Editing a minibinder against an actinomycete heme-binding protein

The target is a heme-binding protein from Actinomycetes.

Target sequence: MDAFQKLKKFADVCEEVAAARGIPICVTVLDAHNNPVLLHRMPGSGIITLEMAERKAYTSVALGCETYALKAGIQPGQPLYSLTTSSSRLIAFGGGTCVRFGSEVFGIGISGGPTEVEDMEILRDARIKFGDGEWAPDSMGTD

Starting binder, the first reference: GLDPLEQELLDELLATGGFILGSEDNRQIIVAPDPDDPNLVYVLIERREDPDDFDAEYTFAVYDRETDEVRPIEMEDIPPGVSLG

Predicted complex (target, then binder):
């Protein structure tokens, strides 16, 4: 199965996990050159979810990490402190991660939960259920 | 309620049409409009006491454009069609 087919299946798994929680989401996938690979918006996901999912996908592939991991760095006195006030696209908000399939890296963003926590839980559960890929470290998995 | 810094961040988001803004005082504000009422904007406030603390405190409010008032709400009060995640 090539990377595109894997990403389509992964997006379906995200939707299945989200639907089981009663949470309509938007899933966005970008490749390492910021080309859109897919966008999947469940009926009922709110208007901000399109932008939020895209920015999470962008941020994760641009920085090579889950987007939640950036929160420590944006606090006063930390290296990424100016990120939230100086960048119109980068976002230090959970629900984005990146994955490698072979030599190819992709950014994945989820938006639709009441807070970032639900988006992160959906991604974690979907990643476990999908069972394939080399994923960025997951803050939810280290508790 | 919003403290003065949180109110300033909200005012900036409303003026610029953005959805998320952070501050140097360990605040992050997320907003989402109500799809069925153009006067209502739901607000998530994230507060974090320690830069090394990954646990955040989340509080919720609703802003009414008609009255220019912000009132606190619970997560359960957010309509099904609104997400702040």
């Amino acid at each position: 199965m090539d990377a595109f087919q894997k990403l389509k299946k992964f997006a379906d798994v995200c939707e299945e996990v989200a639907a089981a929680r009663g949470i309509p989401i938007c899933v966005t996938v970008l490749d390492a050159h910021n080309n859109p690979v897919l966008l999947h918006r469940m009926p009922g996901s709110g208007i901000i979810t399109l932008e939020m999912a895209e920015r999470k996908a962008y941020t994760s592939v641009a920085l090579g990490c889950e987007t939640y991991a950036l929160k420590a760095g944006i606090q006063p006195g930390q290296p990424l402190y100016s990120l939230t006030t100086s960048s119109s696209r980068l976002i230090a908000f959970g629900g984005g991660t990146c994955v490698r399939f072979g030599s190819e890296v992709f950014g994945i963003g989820i938006s639709g939960g009441p807070t970032e926590v639900e988006d992160m839980e959906i991604l974690r559960d979907a990643r476990i259920k999908f069972g394939d890929g080399e994923w960025a470290p997951d803050s939810m998995g280290t508790d | 309620g919003l403290d003065p810094l949180e109110q300033e961040l909200l005012d900036e988001l409303l003026a610029t049409g953005g959805f998320i803004l952070g501050s140097e005082d360990n605040r992050q504000i997320i907003v989402a409009p109500d799809p069925d009422d153009p006067n209502l904007v739901y607000v998530l406030i994230e507060r974090r006491e320690d830069p090394d603390d990954f646990d955040a405190e989340y509080t919720f409010a609703v802003y009414d454009r008609e009255t220019d008032e912000v009132r606190p709400i619970e997560m359960e009060d957010i309509p099904p069609g609104v997400s702040l995640g």

All structures and binding outcomes here are computed predictions, and none has been measured experimentally.

Step 1. Q28M replaces Gln28, a residue in the binder's first strand that hydrogen-bonds to the backbone of target Ala92. Relative to the reference, the edit is predicted to be detrimental to binding, and it is dropped. Methionine rests against target Phe93, but this greasy contact apparently cannot make up for the lost hydrogen bond.

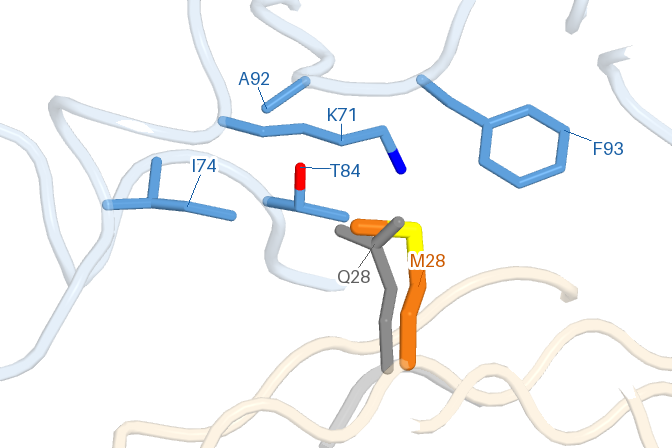
Q28M near target Lys71, Ala92 and Phe93, with the old side chain gray, the new one orange and target residues blue. The close-ups each come from a single predicted structure, whose polar contacts are dashed; the text goes by what most predictions agree on, which may be fewer bonds.

Step 2. S23V alters a loop residue that grazes target Thr84, and A32S a first-strand residue lying against target Ile48. The predicted outcome is a gain in binding, so the pair enters the reference. Both positions keep their contacts. Binder Pro35 now meets target Ile47, while binder Glu24 and Arg48 stop packing on target Tyr81 and Lys71, respectively. These shifts do not clearly explain the gain.

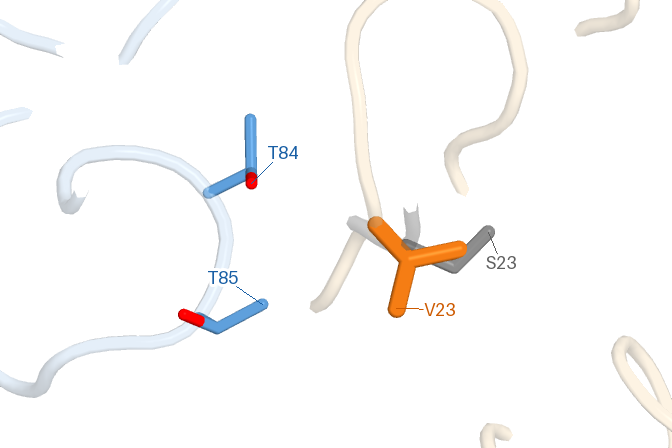
S23V beside target Thr84 and Thr85.

Step 3. L21E changes a loop leucine that brushes target Thr84, while Q28S shortens the glutamine bonded to target Ala92. The variant's predicted binding underperforms the reference, and it is set aside. Glu21 finds no steady partner, and Ser28 only just reaches target Lys71. As in step 1, losing the Ala92 hydrogen bond is a plausible cause, though Glu21 may contribute.

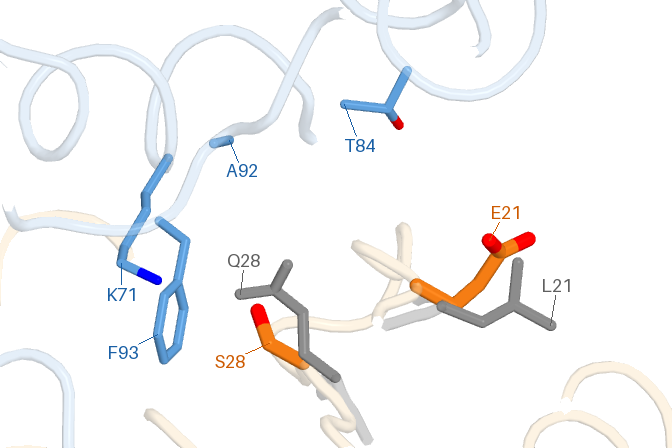
L21E and Q28S with target Lys71, Thr84, Ala92 and Phe93.

Step 4. R48A removes a loop arginine that hydrogen-bonds to target Tyr68 and forms a salt bridge with target Glu116, despite lying near the positive Lys71. G85R replaces the binder's last residue, whose backbone bonds to target Ser111 and Gly113. With these edits, the target is predicted to find the binder a far looser partner, and neither is kept. No reliable bound arrangement emerges. Either the lost arginine bonds or crowding at the terminus could be responsible.

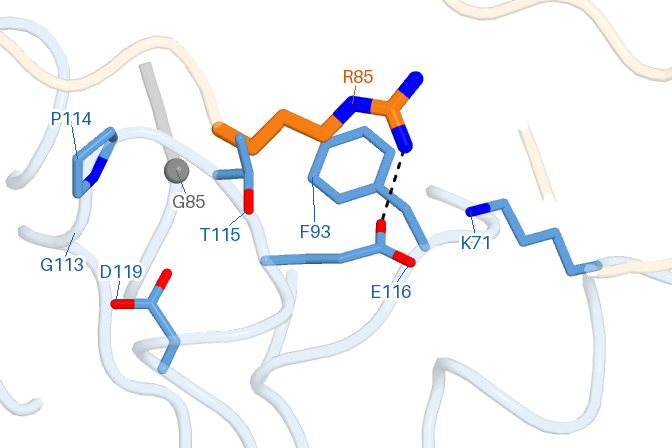
G85R among target Phe93, Gly113, Pro114, Thr115 and Asp119.

Step 5. G85R, at the terminus bonded to target Ser111 and Gly113, now accompanies V23H, at the loop position skimming target Thr84. Given these edits, the model expects greatly diminished binding, and the reference stands. The binder again cannot be placed with confidence. Since Arg48 is intact this time, suspicion falls on the shared edit: the terminal site may lack room for arginine.

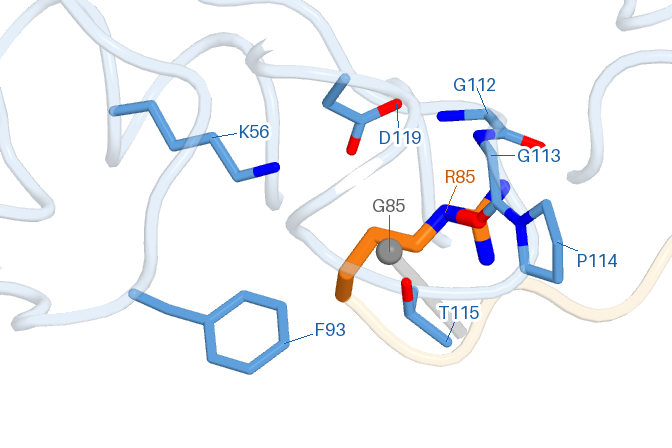
G85R with target Lys56, Phe93, Gly112, Gly113 and Asp119.

Step 6. T59E, in the third strand, and I78L, in the final loop, change binder residues with no steady target contact. When they are introduced, the modelled complex is tighter, and both are carried forward. Glu59 still makes no lasting contact, but Leu78 and binder Phe60 now pack against target Pro114. Binder Arg48 also regains its packing on target Lys71. Better nonpolar cover of the proline ring may explain the gain, although neither edit is tested alone.

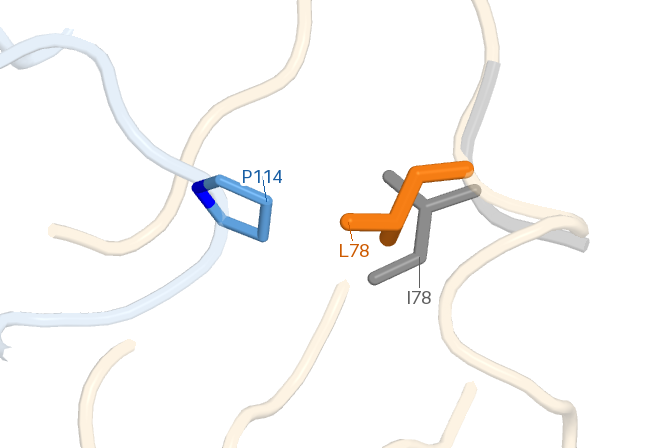
I78L beside target Pro114.

Step 7. R48E reverses the charge of the loop arginine that engages target Tyr68, Lys71 and Glu116. F54M replaces a loop phenylalanine resting on target Tyr68, Met120 and Met140. The pair is likely detrimental to binding relative to the reference, by prediction, and is discarded. Glu48 has only glancing contact with Tyr68 and Lys71, and Met54 misses Met140. Glutamate might seem suited to a neighboring lysine, but it gives up the hydrogen bond to Tyr68 and the salt bridge to Glu116, which probably matter more.

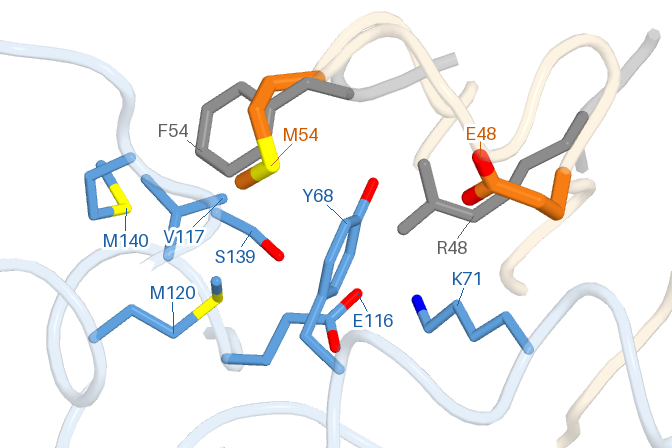
R48E and F54M with target Tyr68, Lys71, Glu116, Met120 and Met140.

Step 8. S32Y enlarges the strand residue against target Ile48, and P51S replaces a loop proline touching target Ala72 and Gln75. The computed outcome is a large loss of binding, so neither edit stays. Tyr32 still meets Ile48, but Ser51 loses Ala72. Binder Asn26 also loses its hydrogen bond to Gln75, and Leu78 leaves target Pro114. A bulky ring or a more flexible loop may shift how the binder sits.

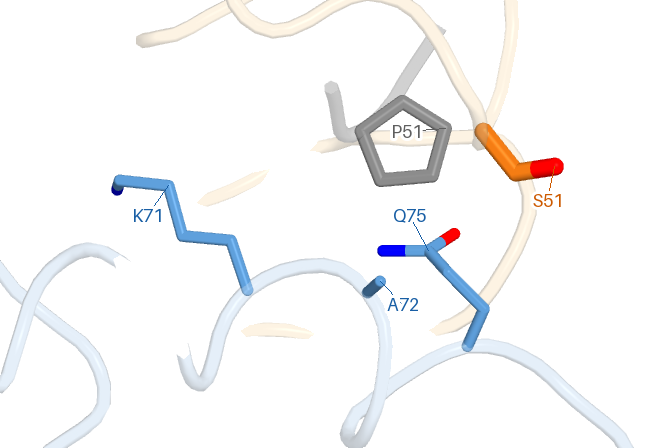
P51S near target Lys71, Ala72 and Gln75.

Step 9. L44K puts a charge on the second strand, where leucine contacts target Thr115, and G85N adds a side chain to the terminus held by target Ser111 and Gly113. The variant's predicted binding falls far below that of the reference, which is retained. The model finds no dependable docking position. Burying lysine could be costly, and asparagine may crowd the terminal site.

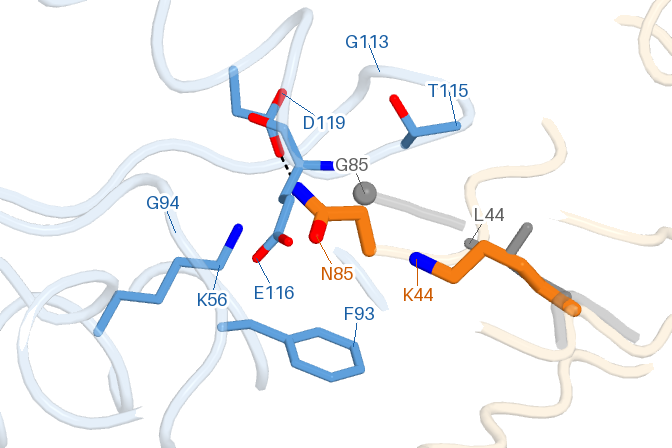
G85N and L44K with target Lys56, Phe93, Gly113, Thr115 and Glu116.

Step 10. F54Q removes the loop ring against target Tyr68, Met120 and Met140. Y58L removes a third-strand ring that lies on target Thr115 and Val117 and hydrogen-bonds to Glu116. If these edits are made, the target is expected to find the binder a looser partner, so they are left behind. Gln54 keeps only Tyr68, and Leu58 scarcely reaches Thr115. The aromatic residues seem to cover surface that their replacements cannot.

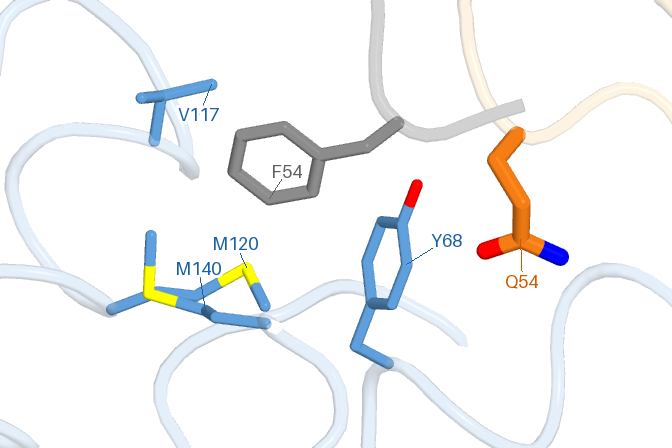
F54Q with target Tyr68, Val117, Met120 and Met140.

Step 11. E8A changes a glutamate in the binder's first helix that has no steady target contact. Given this edit, the model expects essentially unaltered binding, and the reference keeps Glu8. Alanine makes no contact either, as fits a position outside the interface. Nearer the target, binder Val23 gains a backbone hydrogen bond to target Gln75 as Asn26 loses its own bond there.

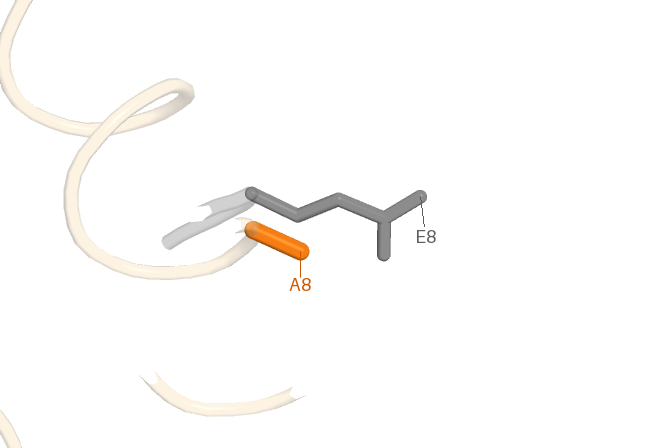
E8A, with no target residue close enough to be drawn.

Step 12. S83A changes a tail serine against target Gly112, and G85N replaces the glycine bonded to target Ser111 and Gly113. When both are introduced, the predicted complex is much weaker, and the variant is abandoned. Its placement is too uncertain to read contacts from. Every replacement of Gly85 so far has this result, suggesting a need for glycine's small size or backbone freedom, although it is never changed alone.

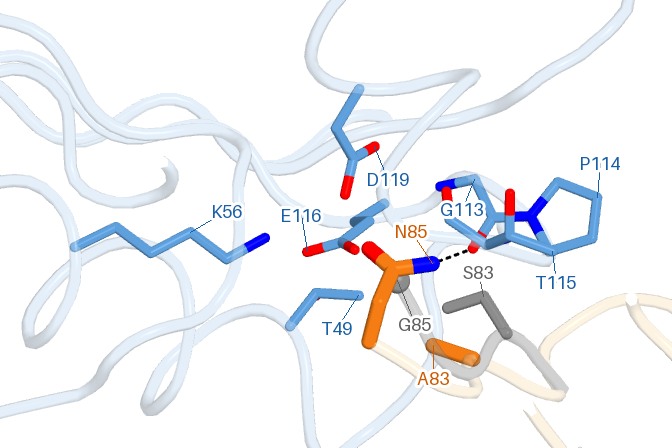
G85N and S83A with target Thr49, Lys56, Gly113, Pro114 and Asp119.

Step 13. L21E, at the loop position brushing target Thr84, is paired with E24R, whose original glutamate rests on target Pro76. Relative to the reference, the pair is predicted to be neutral for binding, and it is not adopted. Glu21 now forms a salt bridge with target Arg55 and packs on Ile91. However, Arg24 has no steady partner, and binder Phe19 leaves target Ile48 and Glu51. Gains and losses along the loop appear to cancel.

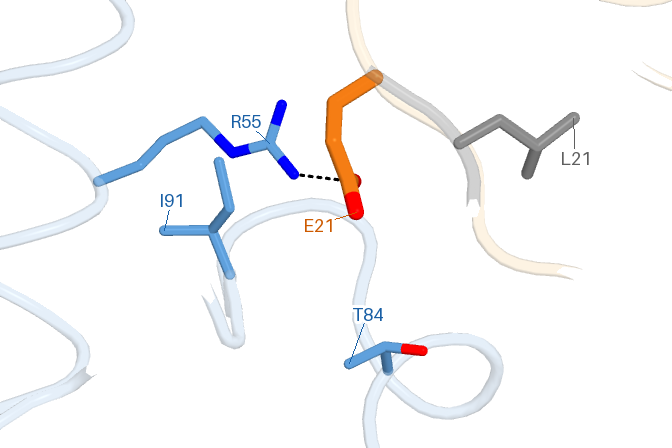
L21E with target Arg55, Thr84 and Ile91.

Step 14. N26A removes a loop amide that hydrogen-bonds to target Gln75. The predicted outcome is a large loss of binding, and Asn26 stays. Ala26 makes no steady contact, while binder Phe19 loses target Ile48 and Glu51, and Ile20 loses target Met52. Because the Gln75 bond disappears harmlessly in step 11, where another replaces it, the damage may reflect a wider role for asparagine in positioning the loop.

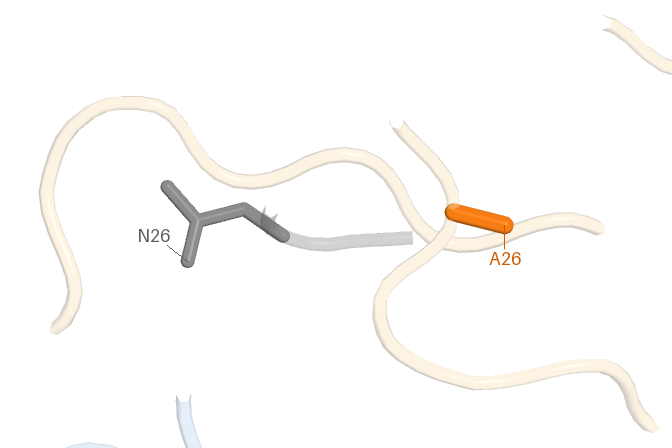
N26A, with the old binder laid onto the new pose and no target residue close enough to be drawn.

Step 15. F60G strips a third-strand ring from target Pro114 and Thr115, and L78K replaces the loop leucine that also lies on Pro114. In the prediction, this variant's binding badly underperforms the reference, and it is rejected. No credible bound structure results. Both edits take nonpolar cover from the same proline, and glycine may also destabilize the strand.

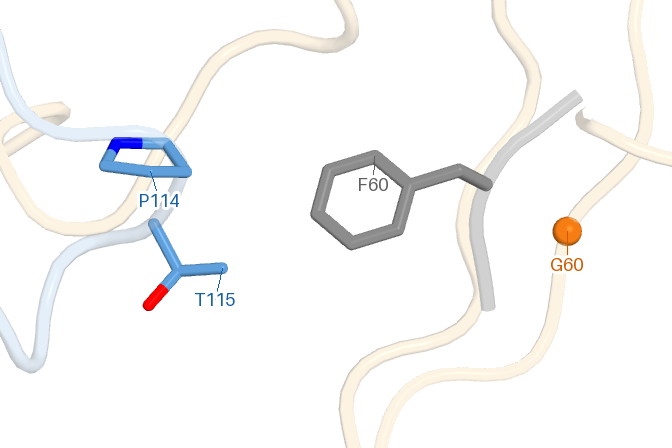
F60G near target Pro114 and Thr115, with the variant laid onto the earlier design's pose.

Step 16. I20V shortens a loop residue nestled against target Met52, Ile91 and Phe93, while S83A changes the serine against target Gly112. With these edits, the target is predicted to find the binder a looser partner, and the reference is unchanged. Ala83 preserves its contact, but Val20 reaches only Ile91. Poorer filling of this hydrophobic patch is the likelier cause.

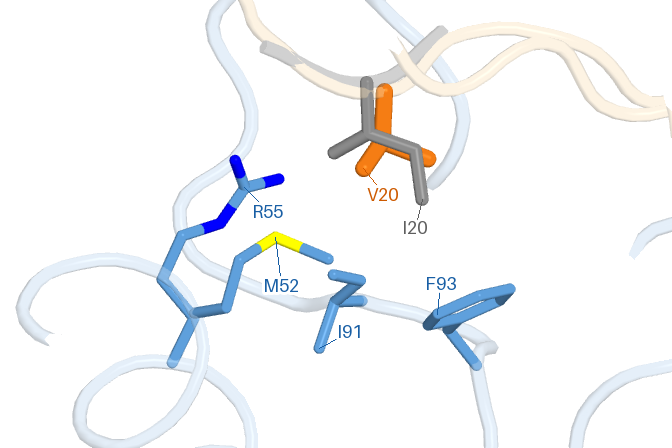
I20V with target Met52, Arg55, Ile91 and Phe93.

Step 17. D34S changes a loop residue at the fringe of target Ile47, and L84I a tail residue whose backbone hydrogen-bonds to the backbone of target Gly113 and Pro114. Given this pair, the model expects sharply diminished binding, so neither is retained. Ser34 still grazes Ile47. Ile84 keeps only the Gly113 bond, and binder Leu78 loses Pro114. Isoleucine branches close to the backbone and may distort the tail, though D34S could share the blame.

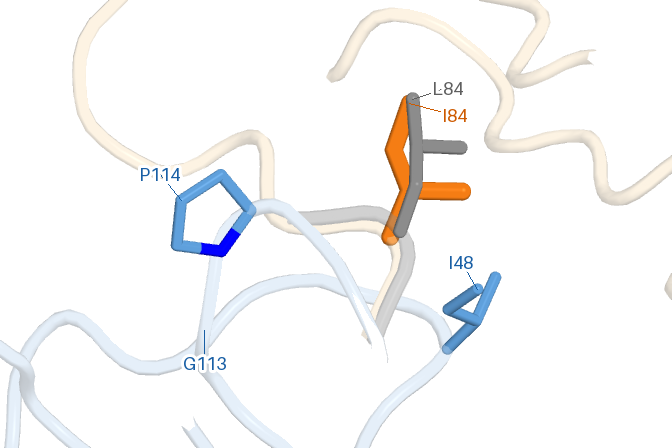
L84I with target Ile48, Gly113 and Pro114.

Step 18. L21T places a smaller, polar residue at the loop position brushing target Thr84. When it is introduced, the predicted complex is tighter, and the variant becomes the reference. Thr21 has no steady target contact itself. Instead, binder Val23 now packs against target Lys71 and Gln75, and the Asp25 backbone hydrogen-bonds to Gln75, although Pro51 loses that residue. The benefit is probably indirect, arising from how the loop settles.

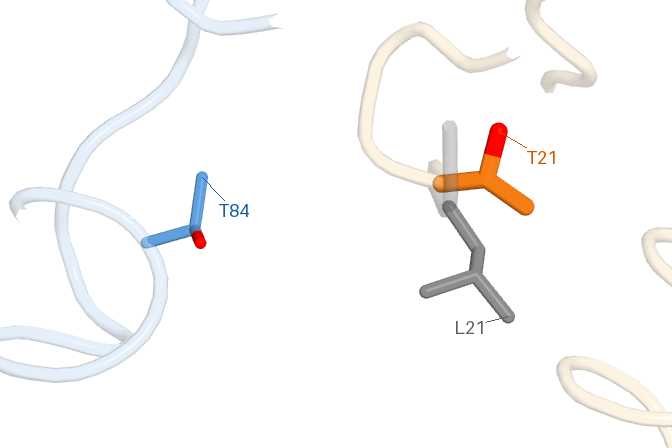
L21T beside target Thr84.

The best design is that of step 18, carrying L21T, S23V, A32S, T59E and I78L. It is predicted to bind far better than the starting design, with a confidently modelled interface.

Final sequence: GLDPLEQELLDELLATGGFITGVEDNRQIIVSPDPDDPNLVYVLIERREDPDDFDAEYEFAVYDRETDEVRPIEMEDLPPGVSLG

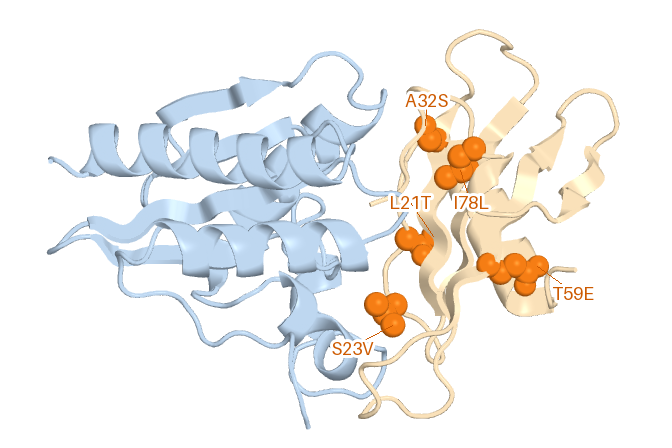
The final complex, with the target pale blue, the binder pale orange and side chains that differ from the start as orange spheres.

For this target, the predictions favor a binder tail ending in Leu84 and Gly85, with its backbone bonded to target Ser111 and Gly113. Around target Pro114 and Thr115, they favor nonpolar side chains such as binder Leu44, Phe60 and Leu78. Binder Ile20 suits the hydrophobic patch of target Met52, Ile91 and Phe93, while the aromatic Phe54 and Tyr58 cover target Tyr68 and Val117, respectively.

The favored polar anchors are binder Asn26 to target Gln75, Gln28 to the target Ala92 backbone, and Arg48 to target Tyr68. Binder Thr21 and Val23 accompany a loop that fits closely against target Gln75.

The predictions argue most directly against removing the amides at binder positions 26 and 28. On the less certain evidence of paired edits, they also disfavor a side chain at 85, isoleucine at 84, shrinking Ile20, losing the interface rings or Arg48, lysine at 44 or 78, and combining a bulky residue at 32 with the loss of Pro51.